# Shaping a nanobody to an Hpt domain

The site on this Hpt domain-containing protein from Chitinibacteraceae is mostly helical and mixes nonpolar side chains with polar and charged ones. A binder has to shield the former from water without burying the latter unpaired. Here the binder is a 114-residue nanobody, and both chains are numbered sequentially, without an antibody scheme. All structures and binding outcomes are computational predictions rather than measurements.

Target sequence: MGVEQDALRPALLDAELASVERALTEVRMQIGMDLRAELLGAFLPLLQETMQRLPVALAAGEAEQAVRYAHKLKGAALQLGAGQLADGCRQIEAAARGGLLDTAAAALPRVLQLGHGLLSRLKSQ

Starting nanobody: QVQLVETGGGLVQPGGSLRLSCTASGFSDLDIISTWYRQAPGKQRELVAVIVSSGGGTNYTDSVRGRFTISRDNTKNMVYLQMNSLKPEDTAVYYCNVFGADSWGQGTQVTVSS

A model of the two together, with the target as the first chain:
Amino acid sequence: MGVEQDALRPALLDAELASVERALTEVRMQIGMDLRAELLGAFLPLLQETMQRLPVALAAGEAEQAVRYAHKLKGAALQLGAGQLADGCRQIEAAARGGLLDTAAAALPRVLQLGHGLLSRLKSQ
Amino acid sequence: QVQLVETGGGLVQPGGSLRLSCTASGFSDLDIISTWYRQAPGKQRELVAVIVSSGGGTNYTDSVRGRFTISRDNTKNMVYLQMNSLKPEDTAVYYCNVFGADSWGQGTQVTVSS
């Protein structure tokens, strides 16, 4: 279920990374200070926690918890230019709010693929 | 649209303290980066302090590091700047901003004078 999706979607992850790097650069240019460490220091732990706990919440039928995880990651992803990750989180959030946990779980593989890819690439910076 | 209101400025002697407050409306839990800038008479607006929400930390321009502390209350959409050990060169109009906002508030005047 998406175990090797990086091999199947390399262009998607590359585009997402480029968008995140553009957002980091834009912040530096507009703020006048390099905030990469601060921004990734906030984002990467949230991303890692969400990748670990959102699947568990969905499998346990914990709709409200799934909504909270998806909503929080969606907001952070939007601000850092990870639009595809944010869209996946939006789908999970909406489905979980409606009690449609099977639908939410069906959207999870893409979120995990993008999330793990971003974690791997951004931590090595 | 984001609306920003700065308060807490005033006249203070060198070595004194002030706490500035910024109320941001129109944004919610999406405003990750909040900043304080200042503009002294005849100078360009300059960065003072930045806070990255969700535990991302803070940063400061060198001239205020160790004297100023930025903080944020996300539940109230409030950003603060605690200013200690004030110097005459800190005299300026202080502005808050949130990343992504395309407008500025009126600012709040800080005057440090003997």
């Amino acid at each position: 279920m998406g175990v090797e999706q990086d091999a199947l979607r390399p262009a998607l992850l590359d585009a997402e990374l480029a968008s995140v790097e553009r957002a980091l650069t834009e912040v530096r240019m507009q703020i006048g200070m390099d905030l990469r460490a601060e921004l990734l220091g906030a984002f990467l732990p949230l991303l890692q926690e969400t990748m670990q706990r959102l699947p568990v919440a969905l499998a346990a039928g914990e709709a409200e918890q799934a909504v909270r995880y998806a909503h929080k990651l969606k907001g952070a992803a939007l601000q850092l230019g990870a639009g595809q990750l944010a869209d996946g989180c939006r789908q999970i959030e909406a489905a979980a709010r409606g009690g449609l946990l099977d639908t939410a779980a069906a959207a999870l593989p893409r979120v995990l693929q993008l999330g793990h890819g971003l974690l791997s690439r951004l931590k090595s910076q | 649209q984001v609306q920003l209101v700065e308060t807490g400025g005033g006249l203070v002697q060198p070595g004194g303290s002030l706490r500035l407050s910024c109320t941001a409306s129109g944004f919610s839990d999406l405003d990750i980066i909040s900043t304080w800038y200042r503009q002294a008479p005849g100078k360009q607006r300059e960065l003072v302090a930045v806070i990255v929400s969700s535990g991302g930390g803070t940063n400061y321009t060198d001239s205020v590091r160790g004297r100023f502390t930025i903080s944020r209350d996300n539940t109230k959409n409030m950003v603060y700047l605690q200013m200690n050990s004030l110097k005459p060169e800190d005299t300026a109009v202080y502005y808050c901003n949130v990343f992504g906002a395309d407008s500025w508030g009126q600012g709040t005047q800080v005057t440090v004078s003997s």

Each round modifies the parent, the best design so far, and is compared with it.

## 1. Position 50

Leucine in place of Val50, in CDR2, is expected to reduce affinity. The valine rests against the target's Leu35, whereas the variant has no reliable pose. The longer side chain may not fit, and the parent stays.

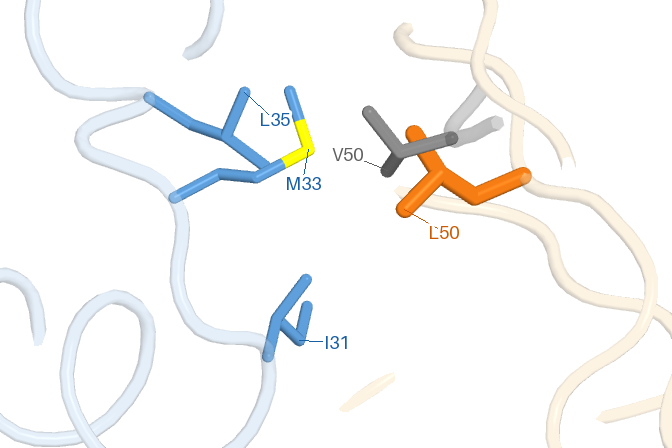
Leucine in place of Val50 near target Ile31, Met33 and Leu35, with the old side chain gray, the new one orange and target residues blue. Here and below, any dashes link polar atoms that lie close in one sampled model; the discussion ignores those that don't recur across predictions.

## 2. Positions 32 and 33

Valine in place of Ile32 and phenylalanine in place of Ile33, both in CDR1, are together expected to enhance affinity. The pose shifts, moving position 32 from the target's Gln79 to its Glu38 and Leu39. Position 33 trades target Leu39 for Ile31 and Leu35 while keeping Val27, a nonpolar patch suited to a broad ring.

The binder's Leu30 gains target Ala42 and Phe43, and its Asp29 reaches target Lys72, although binder Thr35, Leu47 and Val50 lose contacts. The credit belongs to the pair, and both replacements are carried forward.

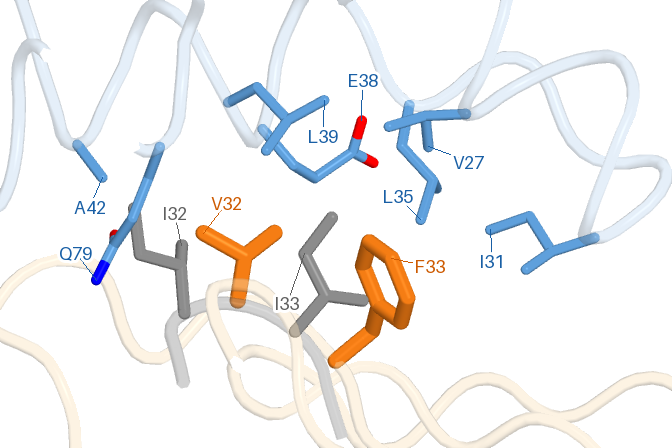
Valine in place of Ile32 and phenylalanine in place of Ile33, with target Val27, Ile31, Leu35, Glu38 and Leu39.

## 3. Position 32

With leucine in place of Val32, affinity is expected to fall sharply. The valine sits against the target's Glu38 and Leu39, but the leucine variant cannot be placed with confidence. This suggests a space that suits a short, β-branched side chain, and valine stays.

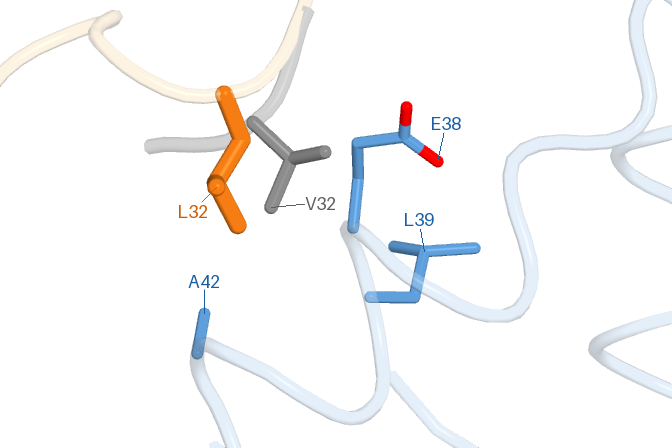
Leucine in place of Val32, laid onto the parent's pose beside target Glu38, Leu39 and Ala42.

## 4. Position 100

Leucine in place of Gly100, in CDR3, is expected to reduce affinity. The glycine only grazes the target's Gln79, while the leucine reaches its Val27. However, binder Asp29, Val50 and Val52 lose target Lys72, Ile31 and Leu35, respectively. Those losses appear to outweigh the gain, so glycine stays.

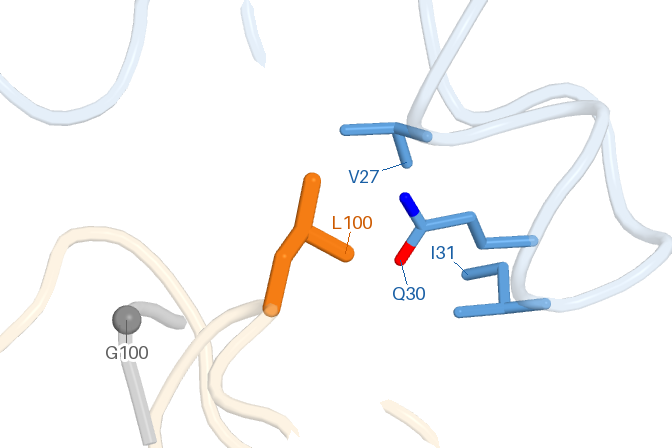
Leucine in place of Gly100 near target Val27, Gln30 and Ile31, with the parent laid onto the new pose.

## 5. Positions 30 and 32

Isoleucine in place of Leu30, combined with leucine in place of Val32, is expected to reduce affinity greatly. In the parent, Leu30 nestles among the target's Ala42, Phe43, Ala76, Gln79 and Leu80, and Val32 meets its Glu38 and Leu39. The variant has no dependable pose and is dropped. Leu32 alone does similar damage in round 3, so the isoleucine's effect is unknown.

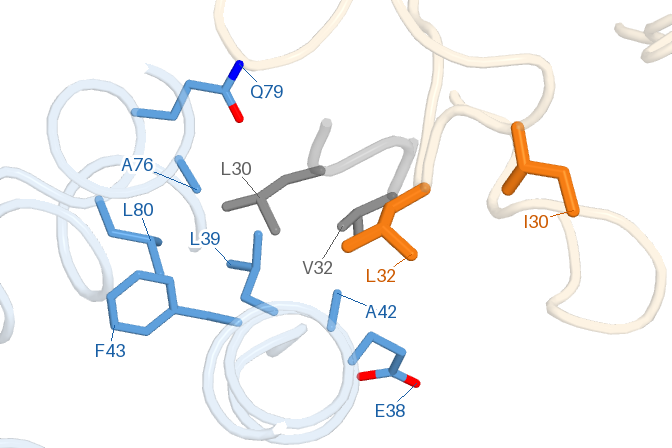
Isoleucine in place of Leu30 and leucine in place of Val32, laid onto the parent's pose near target Glu38, Leu39, Phe43 and Leu80.

## 6. Position 100

For histidine in place of Gly100, a large loss of affinity is expected. The ring only skims the target's Glu26 and Gln79, adding little over glycine. The pose shifts, and despite new contacts elsewhere, binder Leu30 loses target Ala42, Phe43 and Ala76. Bulk here seems to unseat the interface, and the parent is kept.

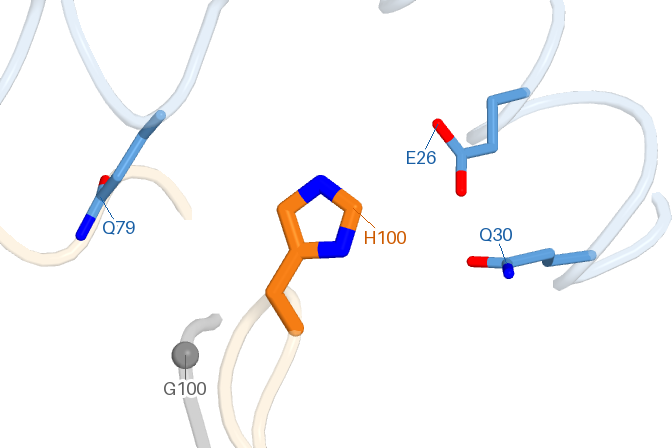
Histidine in place of Gly100 near target Glu26, Gln30 and Gln79, with the parent laid onto the new pose.

## 7. Position 29

Glycine in place of Asp29, in CDR1, is expected to enhance affinity. The aspartate's contact with the target's Lys72 disappears, and the glycine merely brushes its Gln79. Meanwhile, the backbone of binder Phe99 gains a hydrogen bond to that glutamine. A more flexible loop may let the binder settle better, and Gly29 joins the parent.

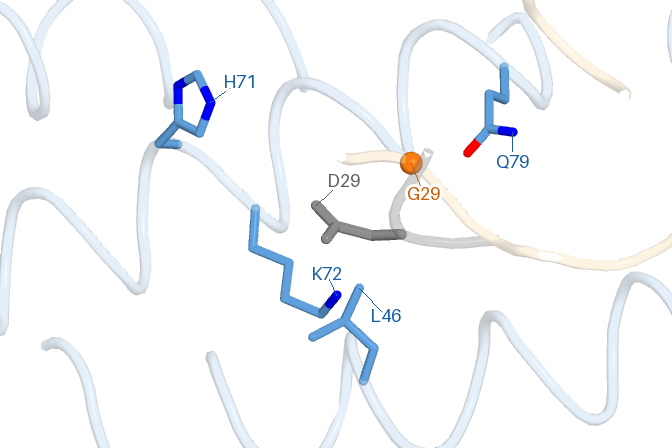
Glycine in place of Asp29, with target Leu46, His71, Lys72 and Gln79.

## 8. Positions 29 and 33

Aspartate in place of Gly29 and isoleucine in place of Phe33 are jointly expected to reduce affinity. These starting residues return in a different pose, where the aspartate finds no lasting partner. The isoleucine keeps the target's Val27 but exchanges its Ile31 and Leu35 for Leu39 and Gln79. Either reversal could contribute, and neither is kept.

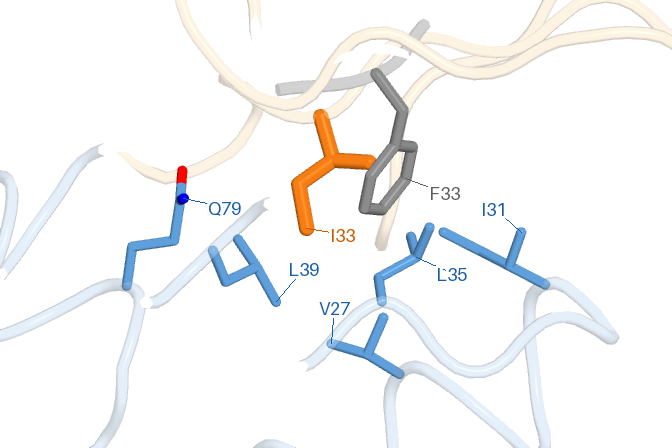
Isoleucine in place of Phe33, with target Val27, Ile31, Leu35, Leu39 and Gln79.

## 9. Position 33

On its own, isoleucine in place of Phe33 is expected to reduce affinity. It touches the target's Leu35 and Leu39 but gives up Val27 and Ile31, and binder Val50 loses target Met33. The ring appears to span this patch better, so it stays.

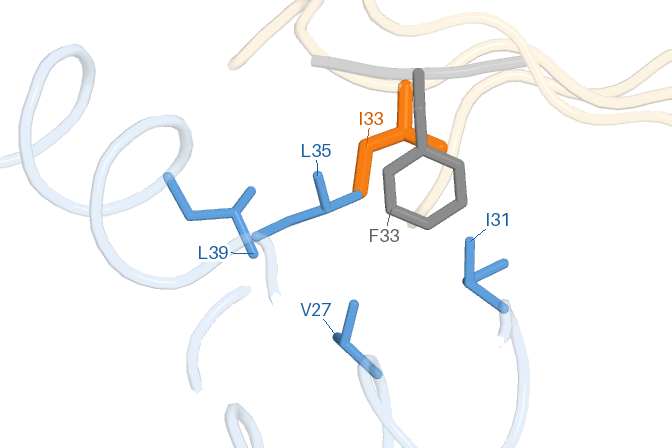
Isoleucine in place of Phe33, with target Val27, Ile31, Leu35 and Leu39.

## 10. Position 33

Tryptophan in place of Phe33 is expected to reduce affinity substantially. The indole keeps the target's Ile31 and Leu35 but swaps Val27 for Leu39. Binder Leu30 loses its packing and backbone hydrogen bond with target Gln79, which now bonds to the backbone of binder Gly100. Binder Val50 also loses target Met33. The double ring is probably too wide and is not adopted.

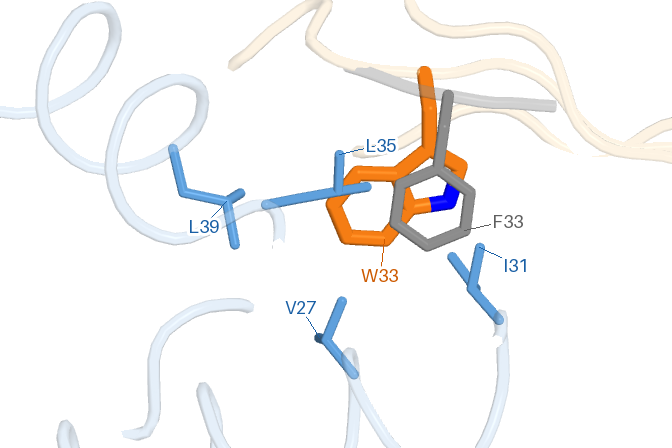
Tryptophan in place of Phe33, with target Val27, Ile31, Leu35 and Leu39.

## 11. Positions 33 and 100

Lower affinity is expected with leucine in place of Phe33 and methionine in place of Gly100. The leucine keeps only faint contact with the target's Val27 and Leu35, and the methionine hardly reaches its Gln30. Binder Val50 and Phe99 lose target Met33 and Val27, respectively. The two effects cannot be separated, and the parent stands.

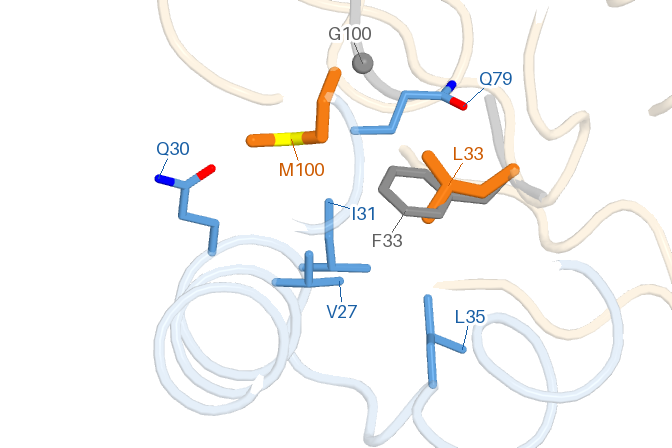
Leucine in place of Phe33 and methionine in place of Gly100, with target Val27, Gln30, Ile31, Leu35 and Gln79.

## 12. Position 33

Methionine in place of Phe33 is expected to reduce affinity. Of the ring's partners on the target, only Ile31 remains, and binder Val50 again loses target Met33. A slender chain seems to cover too little of the patch, so phenylalanine stays.

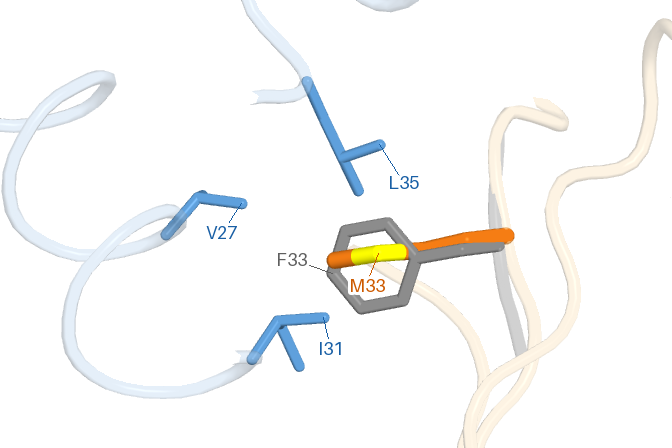
Methionine in place of Phe33, with target Val27, Ile31 and Leu35.

## 13. Positions 28 and 30

Threonine in place of both Ser28 and Leu30 is expected to reduce affinity steeply. Position 28 loses its slight contact with the target's His71. Binder Thr30 only grazes target Leu46, forfeiting the leucine's pocket and backbone hydrogen bond, and binder Phe99 loses target Leu80. The short, polar residue at 30 is the likelier cause, though it is not tested alone. Both replacements are dropped.

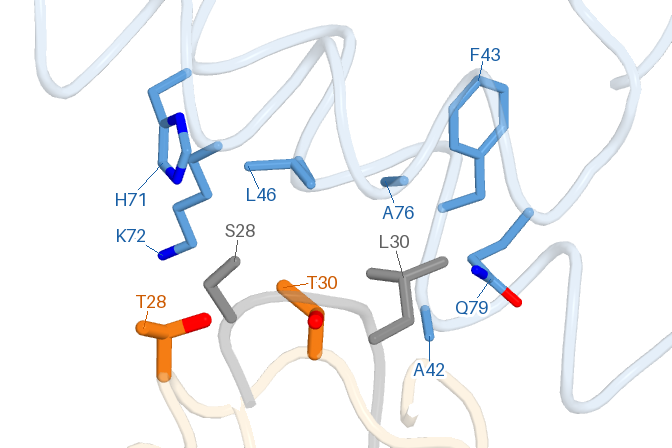
Threonine in place of Ser28 and Leu30, with target Ala42, Phe43, Leu46, His71, Ala76 and Gln79.

## 14. Position 59

Affinity is expected to drop markedly with phenylalanine in place of Asn59, in CDR2. The asparagine hydrogen-bonds to the backbone of the target's Ile31 and Gly32 and leans on its Met33. The ring cannot make those bonds and meets target Met33, Leu35 and Glu38 in a different pose. The amide likely helps position the binder, and it stays.

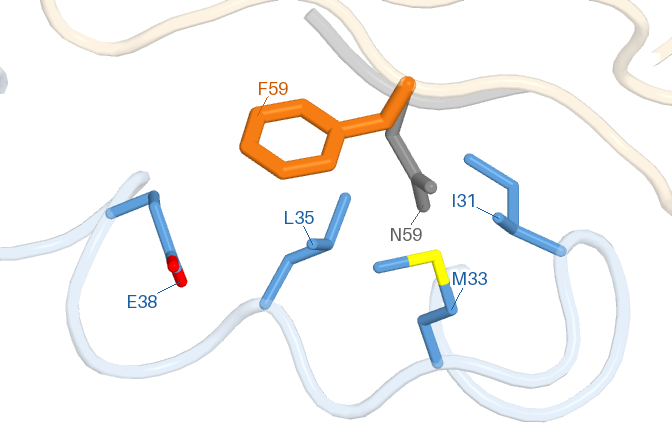
Phenylalanine in place of Asn59 near target Ile31, Met33, Leu35 and Glu38, with the parent laid onto the new pose.

## 15. Positions 27 and 28

Tyrosine in place of both Phe27 and Ser28 is expected to leave affinity about the same. Position 27 turns a light touch on the target's Gln79 into a hydrogen bond, while position 28 drifts from grazing target His71 to grazing Gln79. The new bond may simply replace one to water. The parent is retained.

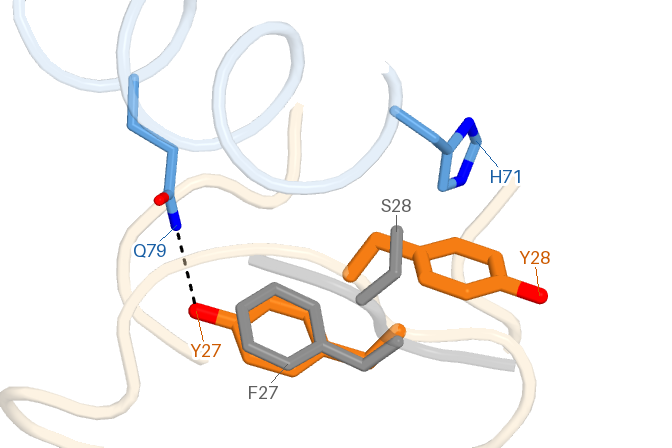
Tyrosine in place of Phe27 and Ser28, with target His71 and Gln79.

## 16. Position 33

Little change in affinity is expected from tyrosine in place of Phe33. Both rings lie against the target's Val27, Ile31 and Leu35, so the hydroxyl appears tolerated without adding anything. Phenylalanine remains.

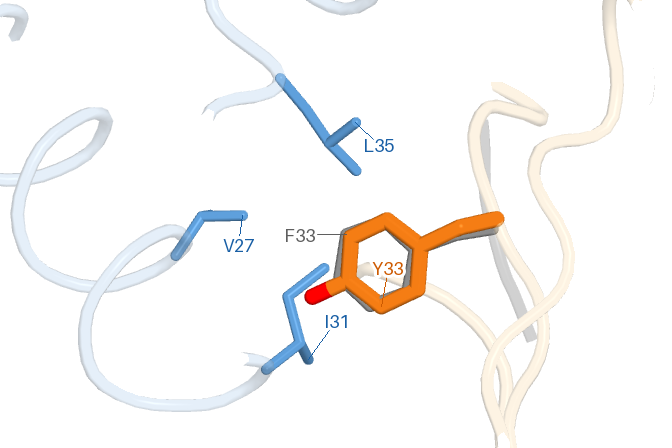
Tyrosine in place of Phe33, with target Val27, Ile31 and Leu35.

## 17. Position 30

Lysine in place of Leu30 is expected to reduce affinity severely. The leucine fills the pocket by the target's Phe43 and Leu80 and bonds to its Gln79 through the backbone, whereas the lysine holds no consistent contact. Burying a charge there is probably too costly, and leucine stays.

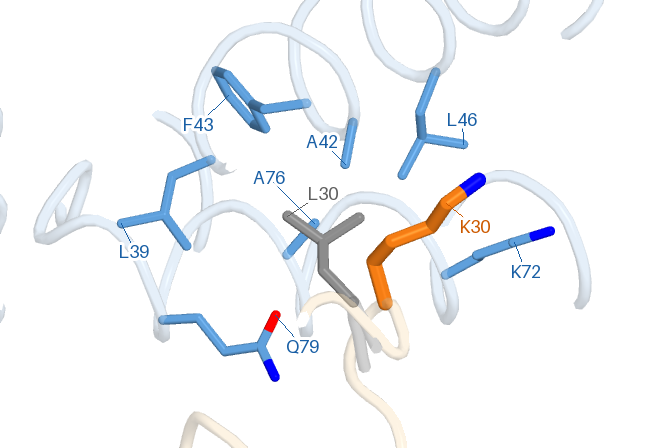
Lysine in place of Leu30, with target Leu39, Ala42, Phe43, Ala76 and Gln79.

## What the predictions favor

The best design is the one from round 7, carrying Gly29, Val32 and Phe33. It is expected to have much higher affinity than the start, although its modelled interface is only moderately confident.

Final nanobody: QVQLVETGGGLVQPGGSLRLSCTASGFSGLDVFSTWYRQAPGKQRELVAVIVSSGGGTNYTDSVRGRFTISRDNTKNMVYLQMNSLKPEDTAVYYCNVFGADSWGQGTQVTVSS

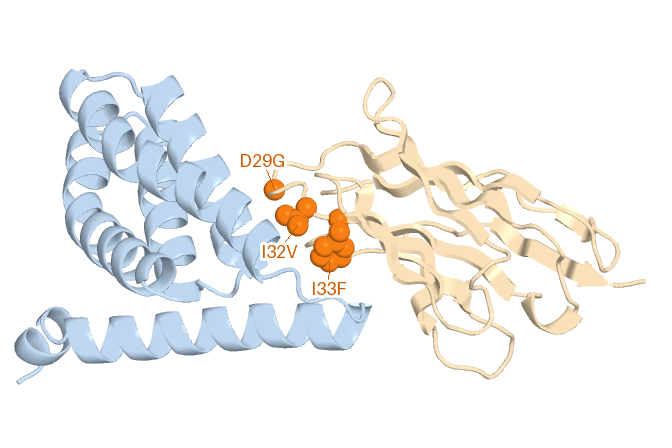
The final complex, with the target pale blue, the binder pale orange and side chains that differ from the start as orange spheres.

The predictions favor nonpolar side chains of well-matched size. Binder position 30 suits leucine, which fills the pocket of target Ala42, Phe43, Ala76, Gln79 and Leu80. Position 32 suits a compact valine against target Glu38 and Leu39, and position 33 a single aromatic ring across target Val27, Ile31 and Leu35. Binder Leu47, Val50, Val52 and Phe99 complete the packing, though of these only Val50 is tested.

The modelled polar anchors involve backbone atoms: binder Asn59 bonds to the target's main chain at Ile31 and Gly32, and the main chain at binder Leu30 and Phe99 bonds to target Gln79. Glycine is favored at binder positions 29 and 100.

On the binder, the predictions argue against charge and probably short polar residues at 30, leucine at 32 or 50, tryptophan or aliphatic chains at 33, phenylalanine at 59, and bulk at 100.